Researcher: The target is small ribosomal subunit protein bS16 from Pseudomonadota, and the binder is a nanobody.
Target sequence: MSLKIRLSRGGKKSQPCYRIVVANSTSPRDGKFIENIGYYHPTLPDTGKRLSLDSERFLYWFKIGARPTDRVARLAHKTSELKAVVSEFFNPQKNKKSKESN
Starting nanobody, our first template: QVQLQESGGGLVQAGDSLRLSCAASGRILSNDIMGWFRQAPGKEREFVAASGSYIPYDDSVKGRFTISRNNAKNTVYLQMNSLKPEDTAVYYCVAVVSLDSSGNPFGDWEQYWGQGTQVTVSS

Co-folded model of the target and the binder:
């Protein structure tokens, strides 16, 4: 399956941001894409504006068989809507253990 | 419980048109996803188009292919115009059916595939 959900670099050189995009893996990473489903602004404070991810569109593509990259899966895991959906990508074990603090 | 049957493939010349059909013989709701993938010999199966309010296409087929859907017949179509030799592939229909009777979009789902229909475009 060549369908991926990945980051595509955008924004200004001094203010980098990323689009979260759906694309076939044969497409250039920062080239054309099928759909833009969000943004990630790593330079903003962690106050809820840093990540914008359309969880319904993410699920749409995930159900068709799109595979998120590790970076995208980590971002999706931070959202309450998608945390459970992408947990298997982080912890493929049957019991779904996680290495929490403590 | 869903069976998908593709039809309409064949051997054509570059520049020709074909229309693929995919009929479902089970319960598919209007909000369930139907779409098309293709696989050329020795390559990964790649996305072509999918149904919805926004209709996504892979860039390689944009402007040449058009997906449409008849919900009353549980049938999705792929109109393929200006065919090129690189469009040669087995075309697969896919359906994603919700298993959640409550309408929760995060509920369980099941994916179904057809057996595929061969499209061959000679130069």
């Amino acid at each position: 399956m060549s369908l991926k959900i990945r980051l595509s670099r955008g924004g200004k050189k001094s203010q980098p941001c990323y689009r979260i995009v759906v694309a076939n893996s044969t497409s250039p990473r920062d080239g054309k894409f099928i759909e833009n489903i969000g943004y990630y602004h790593p330079t903003l404070p962690d106050t809820g504006k840093r990540l914008s991810l359309d969880s319904e569109r993410f699920l749409y593509w995930f159900k068709i068989g799109a595979r998120p990259t590790d970076r995208v899966a980590r971002l999706a895991h931070k959202t309450s809507e998608l945390k459970a959906v992408v947990s298997e990508f982080f912890n493929p074990q049957k019991n779904k253990k996680s290495k929490e603090s403590n | 419980q869903v069976q998908l049957q593709e039809s309409g493939g064949g051997l054509v010349q570059a520049g020709d048109s074909l229309r693929l059909s995919c009929a479902a013989s089970g319960r598919i709701l209007s909000n369930d996803i139907m779409g098309w993938f293709r696989q050329a010999p020795g390559k990964e199966r790649e996305f072509v188009a999918a149904s919805g309010s926004y209709i996504p296409y892979d860039d390689s087929v944009k402007g040449r292919f058009t997906i449409s859907r008849n919900n009353a017949k549980n049938t999705v179509y792929l109109q393929m115009n200006s065919l090129k030799p690189e469009d040669t592939a087995v075309y697969y229909c896919v359906a994603v059916v919700s298993l959640d009777s409550s309408g929760n979009p995060f509920g369980d789902w099941e994916q179904y595939w057809g057996q595929g229909t061969q499209v061959t475009v000679s130069s």

Modeller: Every structure and every outcome discussed here is computed, not measured, so real binding could turn out differently.

Researcher: Would swapping the template for the D58N + D59N design, both edits in CDR2, improve our predicted hit?

Modeller: No, it's a predicted lateral change, so the template stays. In the template, D58 hydrogen-bonds with target N24, and D59 packs against target K32. N58 only grazes N24 and I34, while the side chain of N59 hydrogen-bonds to the backbone of target F33. The new bond may offset the lost one, leaving little net change.

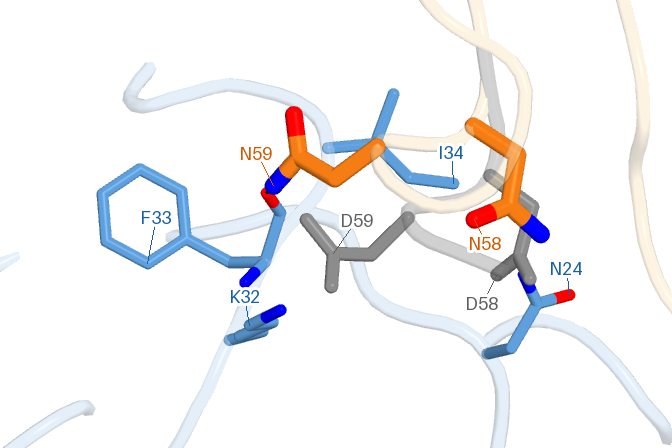
Close-up of D58N and D59N, with the old side chains in gray, the new ones in orange and target residues including N24, K32 and F33 in blue. The close-ups each come from a single predicted structure, whose polar contacts are dashed; a bond that most other predictions lack is treated as absent in the text.

Researcher: Does the F106Y + W109Y design, with both edits in CDR3, show enhanced affinity over the template?

Modeller: Yes, enhanced, by prediction, and it becomes the template. F106 packs on target L59, E81 and V85. Y106 keeps all three and adds a hydrogen bond with target S55, which phenylalanine has no hydroxyl to make. W109 packs on target F62 and K63, whereas the smaller Y109 keeps only K63. The added polar contact is a plausible reason for the gain, though the two edits aren't separated.

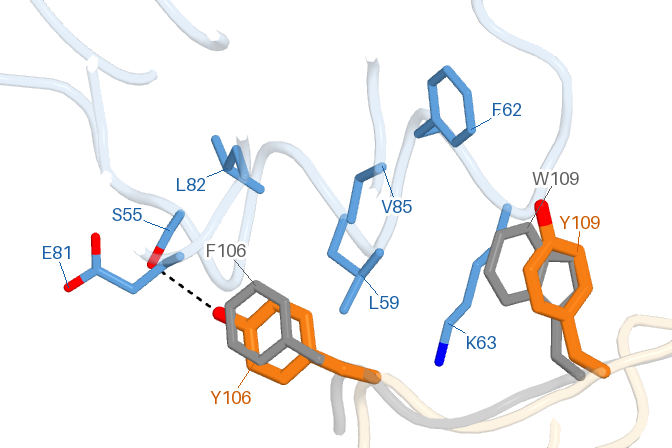
Close-up of F106Y and W109Y beside target residues S55, L59, F62, K63, E81 and V85.

Researcher: Next, I33V + Y57L + P105Y, one edit in each CDR. Does this render the binder less effective?

Modeller: Yes, less effective, according to the model; the template stays. V33 still packs on target Y60 and I64, as I33 does, and L57 grazes target I34 just as Y57 does. Y105 keeps the backbone hydrogen bond to target K63 that P105 makes. Its side chain also packs on E56 and L59 and hydrogen-bonds to the backbone of E56 and Y60. More contacts come with a worse prediction, and the contacts don't say why.

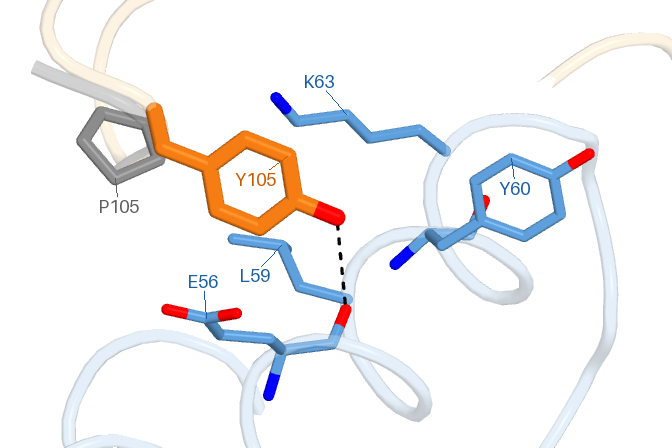
Close-up of P105Y beside target residues E56, L59, Y60 and K63.

Researcher: Is the D58E + P105L + Y109T design expected to keep, gain or lose binding?

Modeller: It's predicted to lose binding, so the template stays. E58 gives up the hydrogen bond D58 makes with target N24, despite carrying the same charge. L105 loses the backbone bond to target K63 and merely brushes K63 and L59, although neighbouring G107 picks up a backbone bond to K63. T109 still packs on K63, as Y109 does. R45, in the framework, also loses its backbone pairing with target S2. These losses may add up, but no single edit can be blamed.

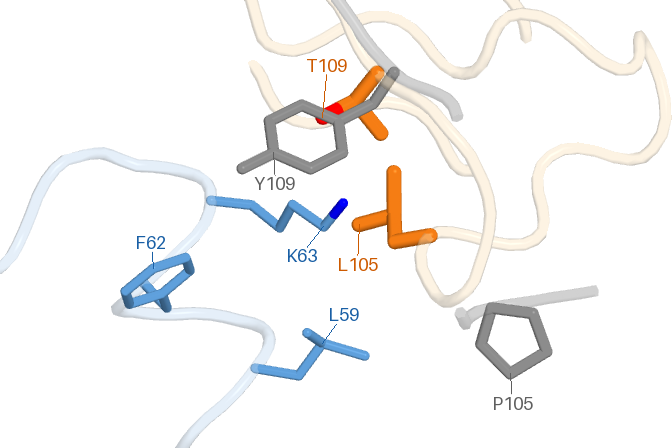
Close-up of P105L and Y109T beside target residues L59, F62 and K63.

Researcher: How would you tag I33V + P105D: better, worse or tie?

Modeller: Worse, by prediction, and the template stays. V33, in CDR1, keeps the packing of I33 on target Y60 and I64. In CDR3, D105 retains the backbone bond to target K63 but puts a negative charge near target E56, also negative. That repulsion may contribute, though I33V could matter too.

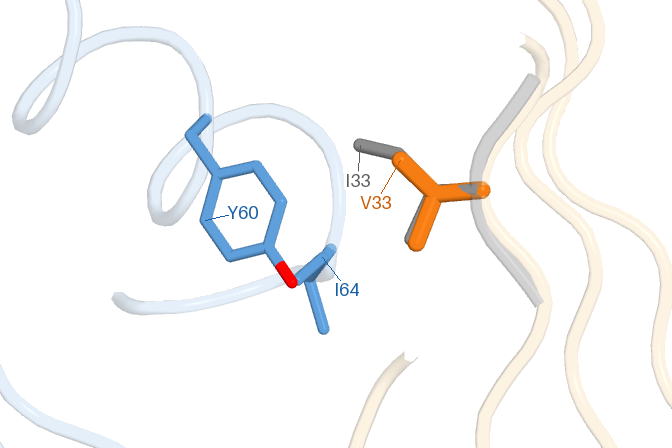
Close-up of I33V beside target residues Y60 and I64.

Researcher: Quick one: does A50W + Y54D, both in CDR2, make the binder bind better?

Modeller: No, it binds far worse in the predictions, and the template stays. The model can't place this design on the target with confidence, so there are no new contacts to read. In the template, A50 sits lightly against target Y60 and I64, while Y54 packs on target E35 and R57. Tryptophan is much bulkier than alanine and may not fit at 50, but the pairing leaves the role of Y54D open.

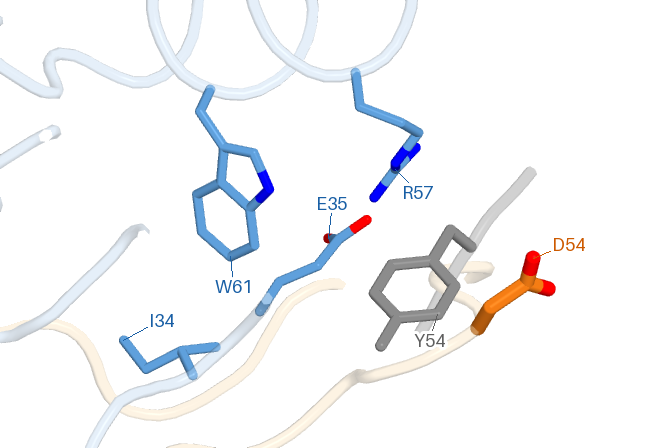
Close-up of Y54D laid onto the template's pose, beside target residues I34, E35, R57 and W61.

Researcher: Would swapping the template for V96Y + Y109F + Q111E, all in CDR3, improve our predicted hit?

Modeller: No, it's a severe predicted setback, so the template stays. Again there is no trustworthy placement. What the template has here is V96 packing on target K63 and I64, Y109 packing on K63, and the Q111 side chain hydrogen-bonding to the backbone of K63 and I64. Tyrosine may be too large for the spot V96 fills, but three edits moved at once.

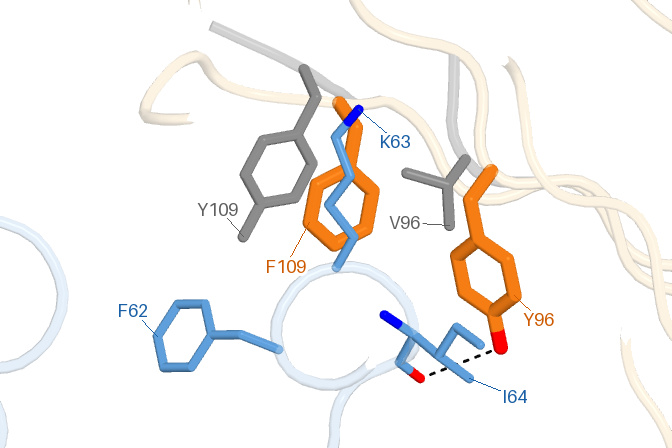
Close-up of V96Y and Y109F beside target residues F62, K63 and I64.

Researcher: Does A50R + Y106R + Y109W, one edit in CDR2 and two in CDR3, show enhanced affinity?

Modeller: No, it's strongly diminished by prediction; the template stays. This design also lacks a reliable pose. At stake are the light touch of A50 on target Y60 and I64, the packing of Y106 on L59, E81 and V85 with its bond to S55, and the packing of Y109 on K63. Arginine needs far more room than alanine, which may be a problem at 50, though the edits can't be told apart.

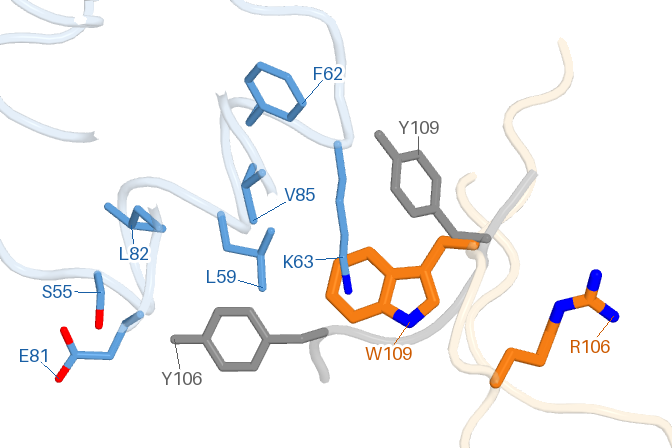
Close-up of Y106R and Y109W laid onto the template's pose, beside target residues S55, L59, F62, K63 and E81.

Researcher: Does I33L + S53D + Y57S, the first in CDR1 and the others in CDR2, render the binder less effective?

Modeller: Yes, much less effective in the model, so the template stays. Yet L33 still packs on target Y60 and I64, S57 grazes target I34 as Y57 does, and position 53 has no steady contact either way. Elsewhere, P56 loses its packing on target Y60, and E46 its packing on N24. Such modest changes don't account for so large a drop.

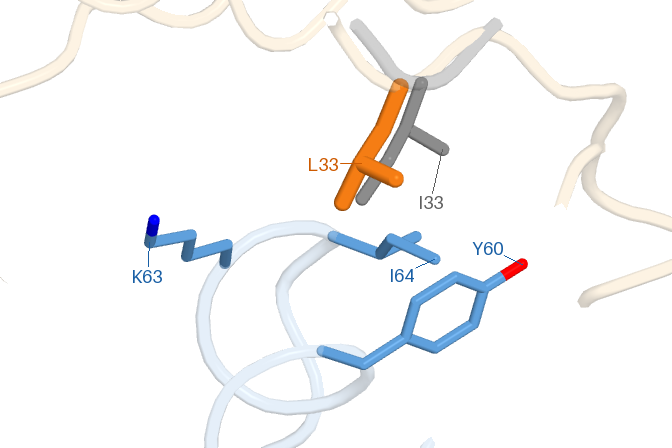
Close-up of I33L beside target residues Y60, K63 and I64.

Researcher: Is N31S + V94I + Q111R, with one edit in CDR1 and two in CDR3, expected to keep, gain or lose binding?

Modeller: It's predicted to gain binding, and all three edits pass into the template. I94 now packs on target I64, which V94 doesn't steadily touch. The R111 side chain hydrogen-bonds to the backbone of F62 as well as K63 and I64, and packs on I64. Position 31 has no steady contact before or after. The longer side chains at 94 and 111 probably help by reaching more of the target, but their shares are unknown.

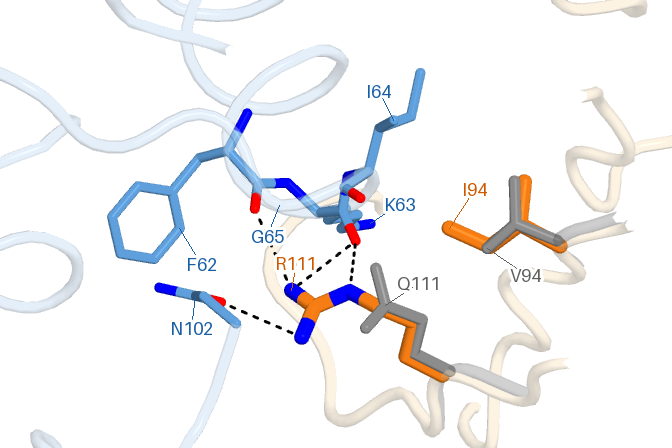
Close-up of V94I and Q111R beside target residues F62, K63, I64 and G65.

Researcher: Better, worse or tie for Y54F + Y106G?

Modeller: Tie, by prediction; the template stays. In CDR2, F54 keeps the packing of Y54 on target E35, R57 and Y60, and adds W61. In CDR3, G106 has no side chain, so the packing of Y106 on target L59, E81 and V85 disappears. The extra aromatic contact at 54 may compensate for that loss.

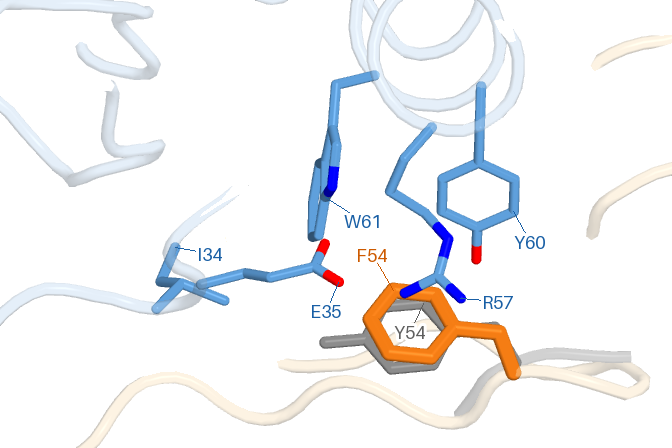
Close-up of Y54F beside target residues I34, E35, R57, Y60 and W61.

Researcher: Does P56A + P105A + Y106F make the binder bind better?

Modeller: No, predicted binding stays about the same, and so does the template. A56, in CDR2, keeps the packing on target W61 but loses Y60. In CDR3, A105 keeps the backbone bond to target K63, and F106 still packs on L59 and E81 but not V85. The main contacts survive the trimming, which may be why little changes.

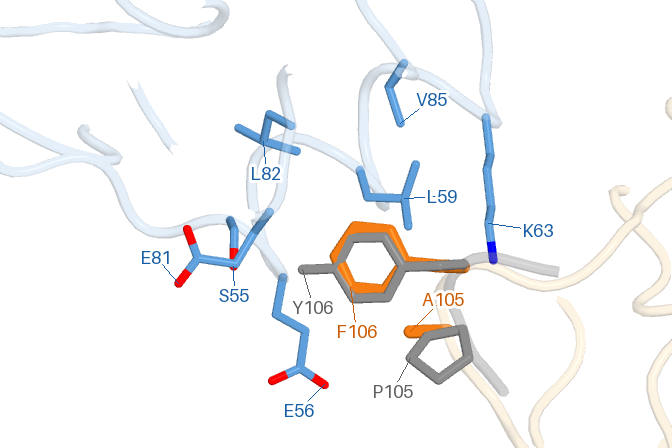
Close-up of P105A and Y106F beside target residues S55, E56, L59, K63, E81 and V85.

Researcher: Would swapping the template for V96F + N104A, both in CDR3, improve our predicted hit?

Modeller: No, it's a large predicted setback, and the template stays. The model finds no dependable placement. V96 normally packs on target K63 and I64, while N104 has no steady contact to lose. The bulk of phenylalanine at 96 is the likelier problem, though N104A isn't ruled out.

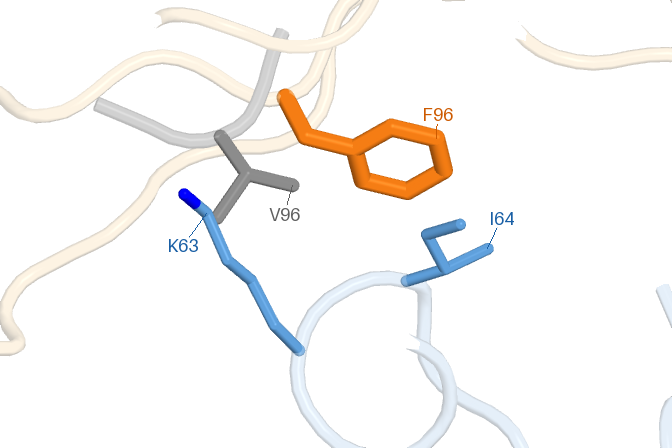
Close-up of V96F beside target residues K63 and I64.

Researcher: Does Y54D + P56K, both in CDR2, show enhanced affinity over the template?

Modeller: Yes, enhanced, by prediction, and both edits join the template. Y54 packs on target E35, R57 and Y60; D54 instead forms a salt bridge with R57, despite sitting near the like-charged E35. P56 packs on target Y60 and W61; K56 keeps W61 and packs on E35. Putting opposite charges beside R57 and E35 is the likely benefit, shared between the two edits.

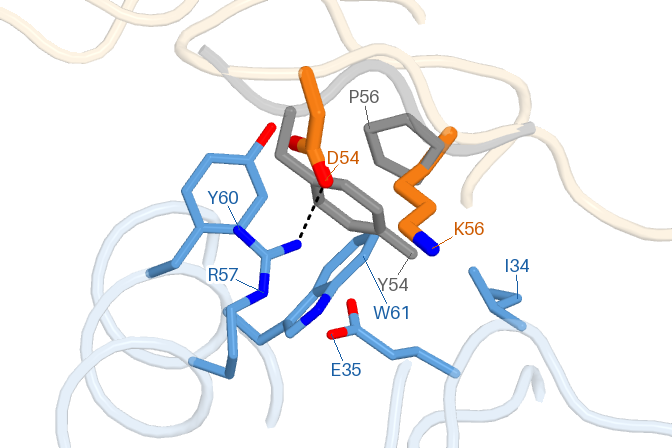
Close-up of Y54D and P56K beside target residues I34, E35, R57, Y60 and W61.

Researcher: Does D59Y + P105T + Y109S, the first in CDR2 and the rest in CDR3, render the binder less effective?

Modeller: No, equally effective by prediction, so the template stays. Y59 still packs on target K32 but loses the salt bridge D59 makes there. T105 keeps the backbone bond to K63 and adds packing on E56 and L59, while S109 still packs on K63. R111 loses its bond to the F62 backbone and its packing on E100. Gains and losses may roughly cancel.

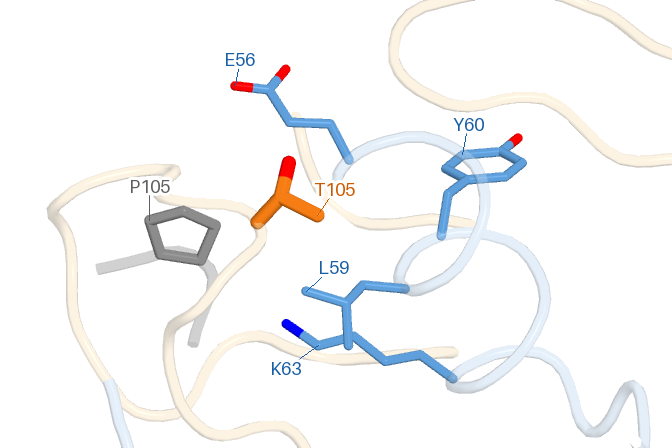
Close-up of P105T beside target residues E56, L59, Y60 and K63.

Researcher: Is Y57R + I94M, in CDR2 and CDR3, expected to keep, gain or lose binding?

Modeller: It's predicted to lose binding; the template stays. M94 packs on target I64 just as I94 does, and R57 of the binder grazes target I34 as Y57 does. R111 drops its bond to the F62 backbone, but that alone is a thin explanation.

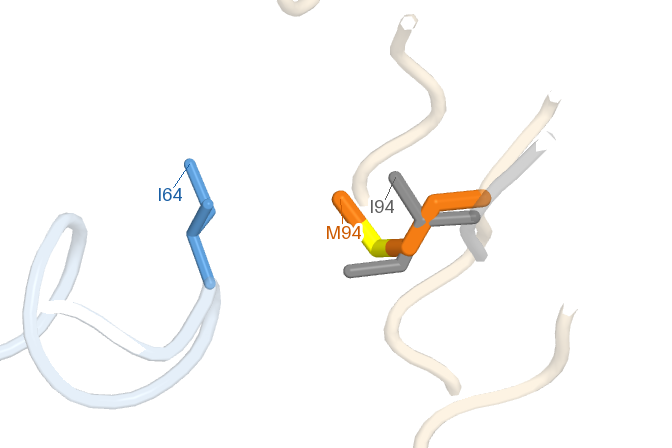
Close-up of I94M beside target residue I64.

Researcher: Better, worse or tie for D58Y + D59Y + R111Q, two edits in CDR2 and one in CDR3?

Modeller: Worse, by prediction, and the template stays. Y58 packs on target N24 but loses the hydrogen bond D58 makes with it. Y59 keeps its packing on target K32 without the salt bridge. Q111 still bonds to the backbone of K63 and I64, but loses F62, the packing on I64 and the salt bridge R111 forms with target E100. Losing that charge pairing at 111 may hurt, though the edits aren't separated.

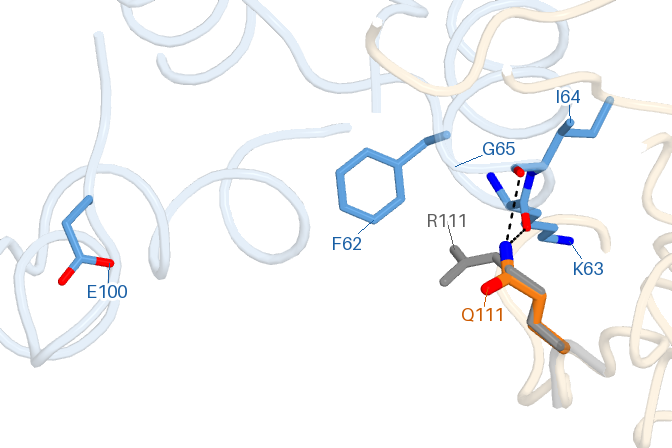
Close-up of R111Q beside target residues F62, K63, I64, G65 and E100.

Researcher: Does D54E + Y106S, in CDR2 and CDR3, make the binder bind better?

Modeller: No, predicted binding stays about the same, and the template is unchanged. E54 keeps the salt bridge with target R57 and packs on Y60. S106 loses the hydrogen bond with S55 and the packing on E81, barely reaching L59. Keeping the negative charge at 54 may help hold binding steady.

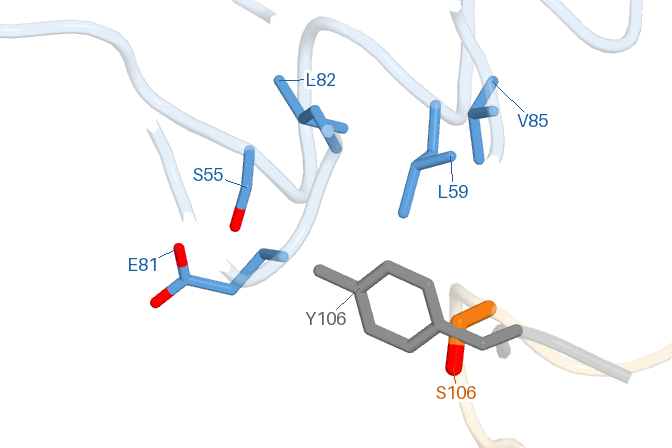
Close-up of Y106S beside target residues S55, L59, E81 and V85.

Researcher: Would swapping the template for K56A + Y109F + R111E, one edit in CDR2 and two in CDR3, improve our predicted hit?

Modeller: No, it's a severe predicted setback, so the template stays. A56 keeps target W61 but loses E35, and F109 still packs on K63. E111 loses the backbone bonds to F62, K63 and I64 and the salt bridge with target E100. Swapping positive for negative near E100 is a likely cause, though K56A and Y109F may contribute.

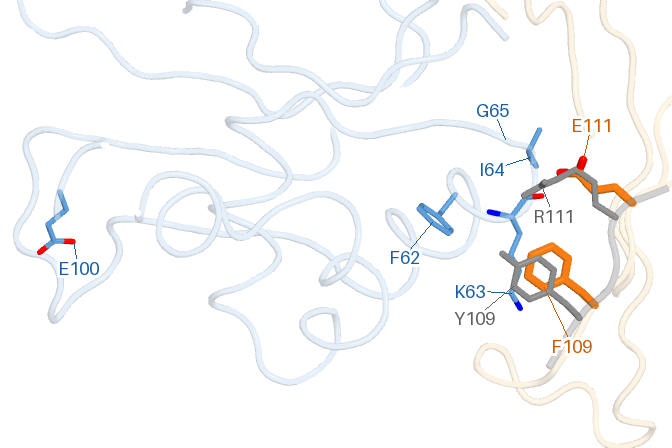
Close-up of Y109F and R111E beside target residues F62, K63, I64, G65 and E100.

Researcher: Which design is best overall, then?

Modeller: The current template, predicted to be far better than the starting nanobody. It carries N31S, Y54D, P56K, V94I, F106Y, W109Y and R111, the last replacing Q111.
Best design: QVQLQESGGGLVQAGDSLRLSCAASGRILSSDIMGWFRQAPGKEREFVAASGSDIKYDDSVKGRFTISRNNAKNTVYLQMNSLKPEDTAVYYCIAVVSLDSSGNPYGDYERYWGQGTQVTVSS

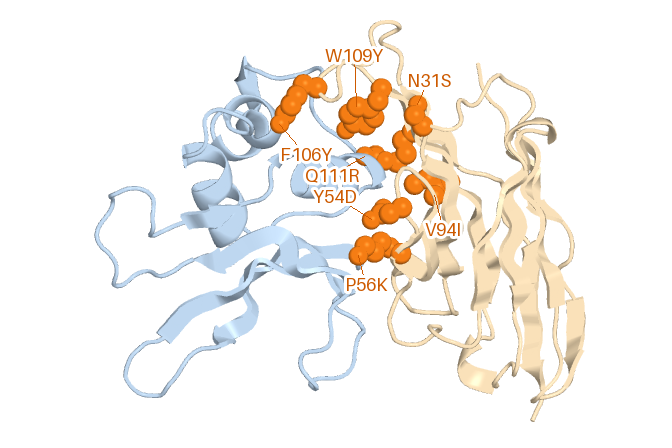
The whole complex, with the target in pale blue, the binder in pale orange and the side chains that differ from the start as orange spheres.

Researcher: So what does this target want from a binder?

Modeller: The predictions favor a greasy centre with matched charges around it. I33, V96 and I94 pack on target I64, with I33 also meeting Y60 and V96 also meeting K63. Keep 96 small: both aromatic replacements come with a lost pose. Keep 50 small too, since tryptophan and arginine fare just as badly there, always alongside other edits.

Around that centre, position 111 favors a long, positive side chain that bonds to the target's backbone and pairs with E100; avoid glutamate, which appears only in far worse designs. At 54, a negative side chain suits R57, and at 56 lysine suits E35 and W61. D58 is worth keeping for N24, as glutamate and tyrosine there both appear in weaker designs. D59 pairs with K32 but looks more replaceable.

At 105, the backbone bond to K63 matters more clearly than the side chain: alanine and threonine hold level, while tyrosine, leucine and aspartate appear in losing designs. Tyrosine at 106 makes good contacts, yet glycine, serine and phenylalanine also hold level in combination, so it isn't essential. At 109, tyrosine is a sound choice, though serine is tolerated in one combination. Changes at 33 and 57 appear only in losing designs, never alone, so leaving them be is the cautious course.